# Substitutions in a minibinder against a sigma-70 family RNA polymerase sigma factor

Target, a sigma-70 family RNA polymerase sigma factor or one domain of it: MPAHATYSEDELISLLKAGSQQAFSYLYDHYSKAIYGIIFNIVGEEAEAEDVLQQFFLKVWKSIATYEKEKGRLFTWMLNIARNSAIDFTRSKKAKMENNIRSIEKNVFEINKKHQETINTDHIGLRKLVDNLKADHREIINLAYYEGYTQEEIALKLNMPLGSVKTKVRQAILQLRSIMGK

Starting binder: DFDFFLDDKDFRKELVFFGLDQLKSKADRYSDQEDLIDSVEIDLLFYFAIVEIFNDPDNMSEFVEEVLEFFEENEDEDLDTILRKLREKFL

Here is the predicted structure of the unmutated complex.
Amino acid sequence: MPAHATYSEDELISLLKAGSQQAFSYLYDHYSKAIYGIIFNIVGEEAEAEDVLQQFFLKVWKSIATYEKEKGRLFTWMLNIARNSAIDFTRSKKAKMENNIRSIEKNVFEINKKHQETINTDHIGLRKLVDNLKADHREIINLAYYEGYTQEEIALKLNMPLGSVKTKVRQAILQLRSIMGK
Amino acid sequence: DFDFFLDDKDFRKELVFFGLDQLKSKADRYSDQEDLIDSVEIDLLFYFAIVEIFNDPDNMSEFVEEVLEFFEENEDEDLDTILRKLREKFL
Repeated sequence: MPAHATYSEDELISLLKAGSQQAFSYLYDHYSKAIYGIIFNIVGEEAEAEDVLQQFFLKVWKSIATYEKEKGRLFTWMLNIARNSAIDFTRSKKAKMENNIRSIEKNVFEINKKHQETINTDHIGLRKLVDNLKADHREIINLAYYEGYTQEEIALKLNMPLGSVKTKVRQAILQLRSIMGK
Repeated sequence: DFDFFLDDKDFRKELVFFGLDQLKSKADRYSDQEDLIDSVEIDLLFYFAIVEIFNDPDNMSEFVEEVLEFFEENEDEDLDTILRKLREKFL
């Protein structure tokens, strides 16, 4: 399905590198939904995904001068920034929660965690990949992809032998390949 | 509303560029190259899933399998050799 933009991709890149605020507004208007969906799939919470999305655009503003189209299209470059921003946020959030719990155990505060607002984010498509995995493979994929941990880090977090983690990662890869080949 | 289209030739190049970038950027975090490659294979599968959401690609799953098979066949090579062969074979 073809997409048309007011700017060609080359024109948009040139204007973004020149610091055109109109080009950045265009980027936001045309890309923010897709980028938000990628971020939300990782962070899982609407307000946090909006915060990461804003951080994402600041990173793009700061980094666009270093973008080289010979290394891939603009969307692929932005996807990398978005994923890394969302993973960094998720790992930072978990570290803060762990430290806060240990620091003030006596004053553990009941978090009134209502039903999360359900906006049609389940239509991102990655859900079918994760939902079709066996439970232990799903846990491994969550740690490896969504939280960005190495197999050694996963072994430590799960108190599991490294060899067992490596085997489960390999099995999860094979399951993902089977699901996506259909 | 966002529309993003990659034709088959564009997708192949983008997948390989993404794989090259993941290999380079993650290399320092892994002491075991097999673990690095497994991590990058996961990245490639999810990259394809993301692209599939925004496109209606023909035959892209077959190319993804070809790239994954390349990684499995070359996992014993050093990283610089893998990067060079990947570029030579697919770009």

All structures and changes in binding described here are computed predictions, not measurements.

## D38L/S39H

The starting binder is the first template, the best design so far on which each mutant is built. In its second helix, Asp38 forms a salt bridge with target Arg170 and lies against Val169 and Ile173, while Ser39 grazes target Gln151. For the D38L/S39H mutant, predicted affinity falls sharply, and the template stays.

Leu38 still meets Arg170 but cannot pair with its charge, His39 remains marginal, and the binder shifts position. The lost salt bridge is a likely cause, though the substitutions are not separated.

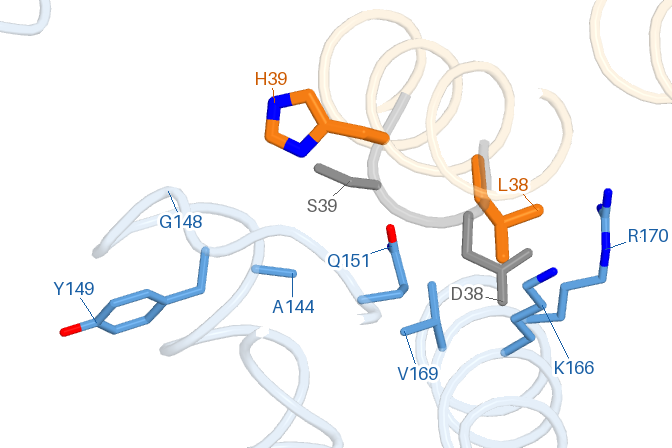
D38L/S39H near target Gln151, Val169 and Arg170, with old side chains gray, new ones orange and target residues blue. Dashes in these pictures mark polar contacts in a single prediction; a bond that most other predictions lack is treated as absent in the text.

## F18M/A49G

Phe18, in the first helix, rests on target Thr76 and Asn80; Ala49, in the second, skims target Leu126, Leu129 and Met180. In this binder, F18M/A49G reduces predicted binding and is not kept.

Met18 reaches only Thr76, and Gly49 only brushes Leu126. Thinner packing or glycine's tendency to loosen a helix could be responsible.

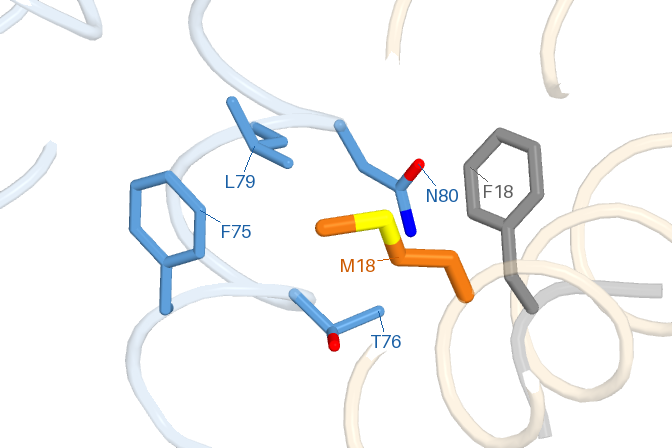
F18M beside target Thr76 and Asn80.

## D21N/E69D

Asp21, in the first helix, hydrogen-bonds to target Asn80, and Glu69, in the third, hardly reaches target Arg177. The predicted affinity conferred by D21N/E69D exceeds that of the template, which this mutant replaces.

Asn21 now hydrogen-bonds to the backbone of target Lys71, and Asp69 forms a salt bridge with Arg177. The shorter acid may place its charge better, but either substitution could supply the gain.

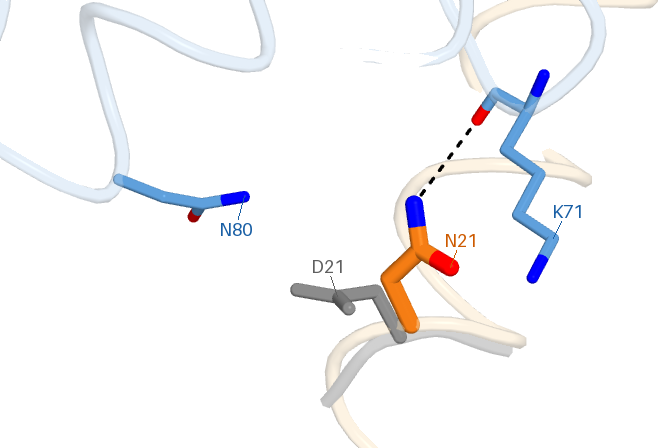
D21N with target Lys71 and Asn80.

## F54Y/S61K

Phe54, in the second helix, sits against target Ala34, while Ser61, in the third, lightly touches target Met180. With F54Y/S61K, modelled affinity rises, and both substitutions enter the template.

Tyr54 only skirts target Ala34, Phe75, Asp122 and His123, and Lys61 brushes target Met180 and Lys182. These faint contacts do not explain the improvement.

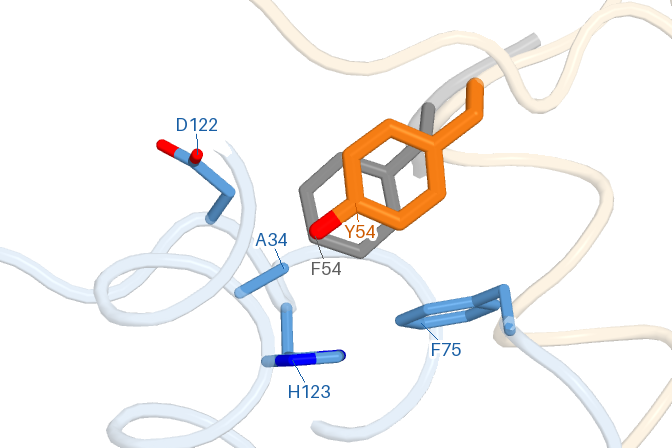
F54Y among target Ala34, Phe75, Asp122 and His123.

## F18L/I42F

In the current template, Phe18 contacts target Thr76, and Ile42, in the second helix, nestles against target Ile141, Tyr145 and Ile173. F18L/I42F greatly reduces predicted binding and is dropped.

Leu18 has no lasting contact. Phe42 spreads to target Arg83, Leu126, Tyr146 and Leu176 but leaves Ile173, while binder Arg29 loses its hold on target Gly148, Thr150 and Glu153. The ring may be too bulky to seat the helix as before, although Leu18 may also contribute.

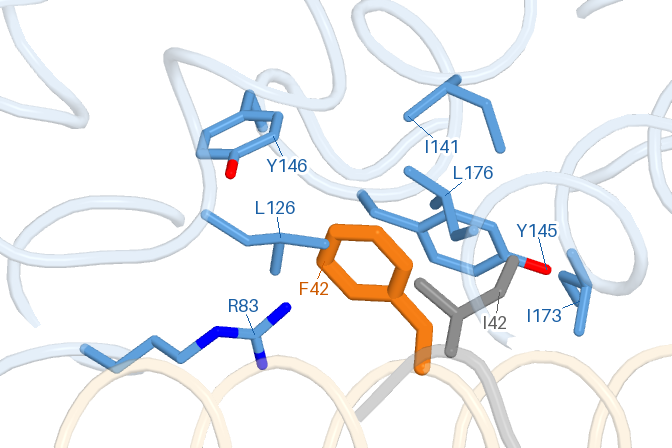
I42F among target Arg83, Leu126, Ile141, Tyr145, Tyr146, Ile173 and Leu176.

## D1M/D28G

The binder's N-terminal Asp1 hydrogen-bonds through its backbone to target His30; Asp28, in the first helix, makes no stable contact. The computed affinity of D1M/D28G trails that of the template, which stands.

Met1 merely grazes His30, Gly28 stays off the target, and binder Phe4 leaves target Arg73. A looser terminus or a less stable helix could account for the decline.

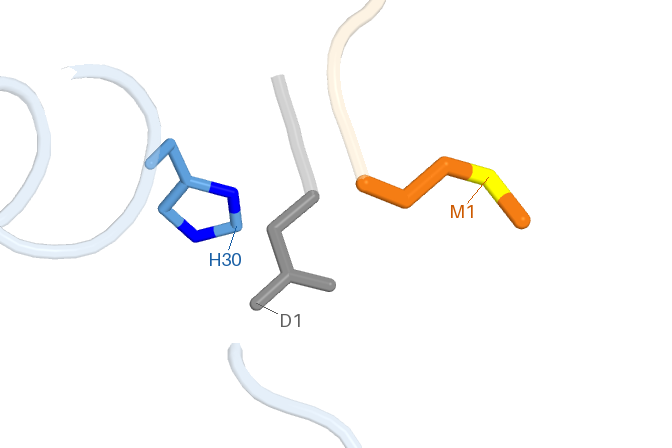
D1M next to target His30.

## E14D

Glu14, in the first helix, lies against target Gly72 and Arg73 and hydrogen-bonds to Thr76 and the Arg73 backbone. For the E14D mutant, predicted affinity falls, so glutamate stays.

Asp14 preserves these interactions, though binder Phe4 loses Arg73. The contacts offer little explanation; perhaps the shorter side chain makes the same bonds with more strain.

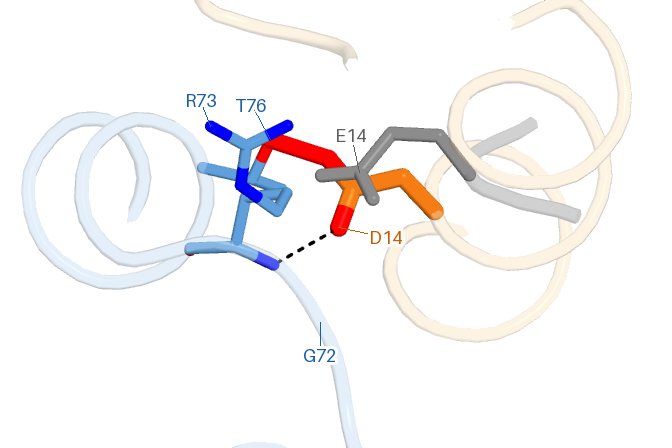
E14D with target Gly72, Arg73 and Thr76.

## D1R/D38E

Binder Asp1 has its backbone bond to target His30, and binder Asp38 pairs with target Arg170 beside Val169 and Ile173. Together, D1R/D38E weakens modelled binding, leaving the template unchanged.

Glu38 retains the salt bridge and packing, whereas Arg1 has no persistent contact. This points tentatively to position 1, though a cost from the longer acid is not excluded.

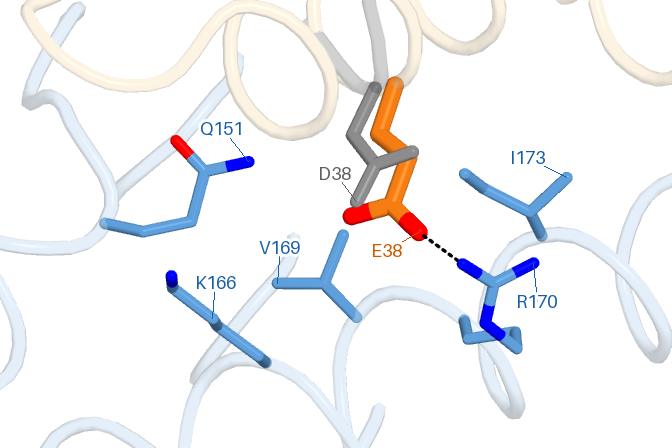
D38E near target Val169, Arg170 and Ile173.

## D43Q

Asp43, in the second helix, forms a salt bridge with target Arg83. The predicted affinity conferred by D43Q falls far short of the template's, and aspartate is retained.

Gln43 lies against target Arg83 and Tyr145 but is neutral. Since this substitution is made alone, it suggests that charge pairing matters here, especially as binder Lys26 also places a positive charge near Arg83.

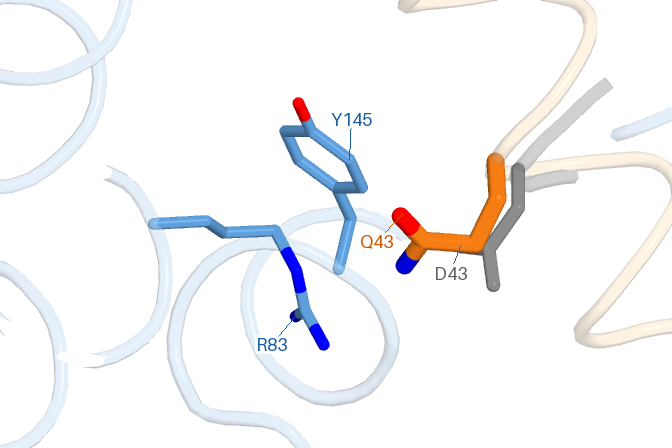
D43Q beside target Arg83 and Tyr145.

## D1M/K61S

This mutant again replaces Asp1, the partner of target His30, and returns Lys61, which brushes target Met180 and Lys182, to serine. Predicted affinity drops steeply, and the template stays.

Met1 now rests on target Ala34, and Ser61 only skims Met180. The loss is larger than with D1M/D28G, hinting that Lys61 is useful despite its faint contacts, but neither mutant isolates it.

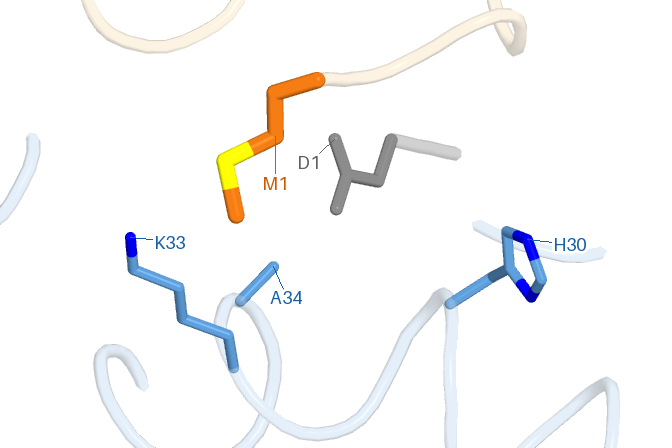
D1M near target His30, Lys33 and Ala34.

## F2E

Phe2, in the N-terminal loop, covers target Tyr31, Ala34 and Phe75. In this binder, F2E reduces predicted binding and is set aside.

Glu2 finds no steady partner, and binder Phe4 moves from target Arg73 onto Ala34. A carboxylate is probably a poor match for this largely nonpolar patch.

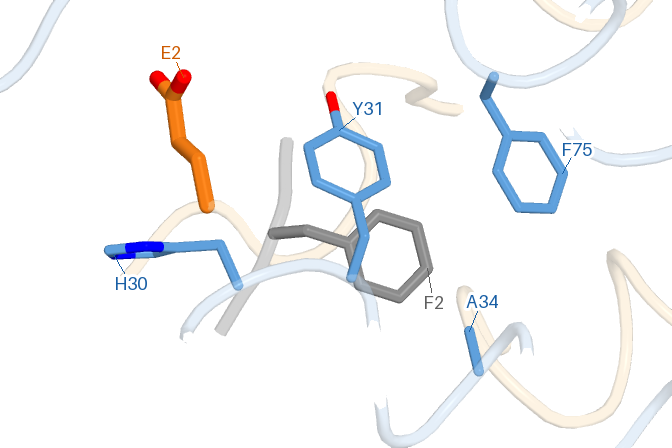
F2E near target Tyr31, Ala34 and Phe75.

## F4I

Phe4, in the same loop, lies against target Arg73 and Phe75. The modelled affinity of F4I is below the template's, so phenylalanine remains.

Ile4 keeps only Phe75. A flat ring likely spans the arginine and the aromatic better than a shorter, branched side chain does.

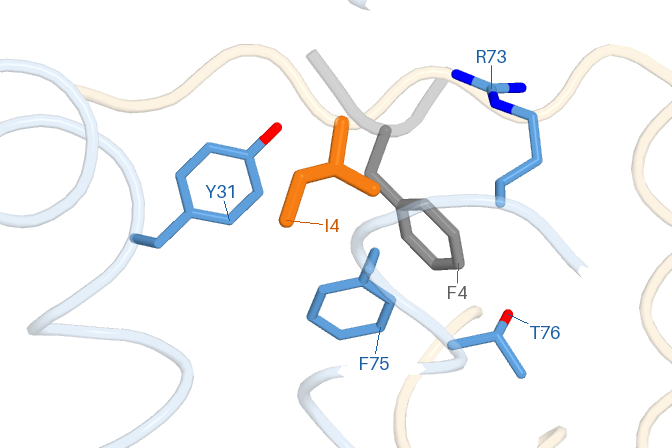
F4I with target Arg73 and Phe75.

## L6A/F46Y

Leu6, in the N-terminal loop, scarcely touches target Arg73. Phe46, in the second helix, sits among target Leu129, Val130, Ile141, Tyr145 and Tyr146. For L6A/F46Y, predicted affinity falls sharply, and neither substitution is kept.

Ala6 is out of contact, and Tyr46 gives up Leu129 and Val130 while reaching target Leu126. Forcing a hydroxyl into a hydrophobic pocket is the likelier penalty, though it is not tested alone.

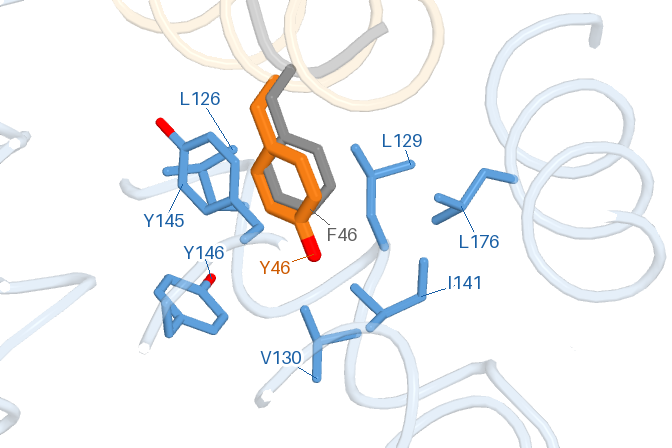
F46Y among target Leu126, Leu129, Val130, Ile141, Tyr145 and Tyr146.

## I53Q

Ile53, late in the second helix, contacts target His123. In this binder, I53Q boosts predicted binding, and the mutant becomes the template.

Gln53 settles against target Gly125, and binder Phe46 gains contact with target Leu176. A flexible, polar side chain may suit this target loop and let the helix seat more fully.

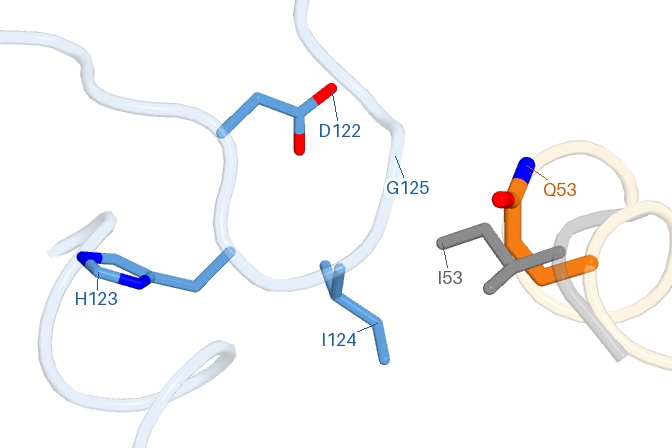
I53Q beside target His123, Ile124 and Gly125.

## E14H/I50A

Binder Glu14 hydrogen-bonds to target Thr76 and the Arg73 backbone, while Ile50, in the second helix, packs against target Phe75, Leu79 and Leu126. The predicted affinity conferred by E14H/I50A trails the template's by a wide margin, and the mutant is discarded.

His14 touches Arg73 without those hydrogen bonds, and Ala50 contacts only target Ile38. Binder Phe2 also leaves Phe75. Both the lost polar anchor and the reduced hydrophobic bulk plausibly contribute.

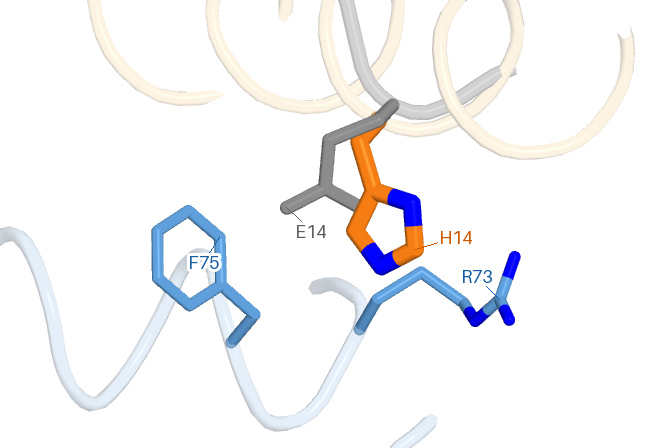
E14H near target Arg73 and Phe75, with the old binder overlaid on the new pose.

## What the predictions favor

The best design carries D21N/I53Q/F54Y/S61K/E69D. It is predicted to bind far better than the starting binder, and its interface is modelled with confidence.

Final binder: DFDFFLDDKDFRKELVFFGLNQLKSKADRYSDQEDLIDSVEIDLLFYFAIVEQYNDPDNMKEFVEEVLDFFEENEDEDLDTILRKLREKFL

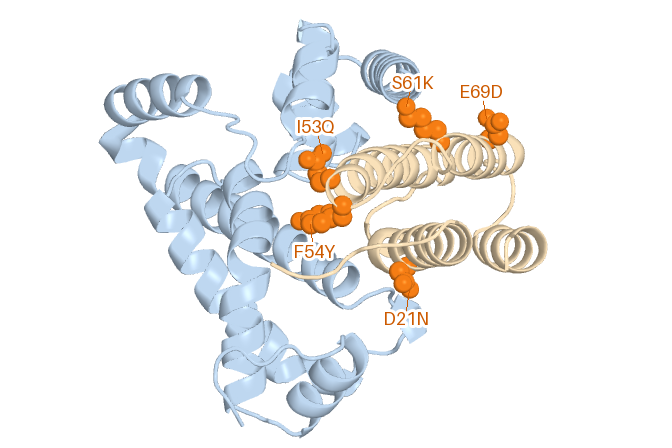
The final complex, with the target pale blue, the binder pale orange and side chains that differ from the start as orange spheres.

The predictions favor a closely fitted hydrophobic face on the binder's second helix: Ile42 against target Ile141, Tyr145 and Ile173, Phe46 in the pocket lined by target Leu129, Val130 and Tyr146, and Ile50 against target Phe75, Leu79 and Leu126. Mutants that enlarge position 42, add a hydroxyl at 46 or shrink 50 fare much worse, although each carries a second substitution.

Around this core, the models favor acids facing the target's arginines. Binder Asp43 pairs with Arg83, the most directly supported case; binder Asp38, Glu41 and Glu72 pair with Arg170; and binder Glu65, Asp69 and Glu72 pair with Arg177. Near target Phe75 and Arg73, the preference is for aromatic rings at binder positions 2 and 4 and a full-length glutamate at 14.

The predicted gains come from the periphery. Gln53 helps on its own, while Asn21 with Asp69, and Tyr54 with Lys61, are supported only as pairs. The results argue against neutralizing Asp38 or Asp43, putting an acid at position 2 and, less certainly, replacing Asp1 or Phe18 or introducing glycine into the helices.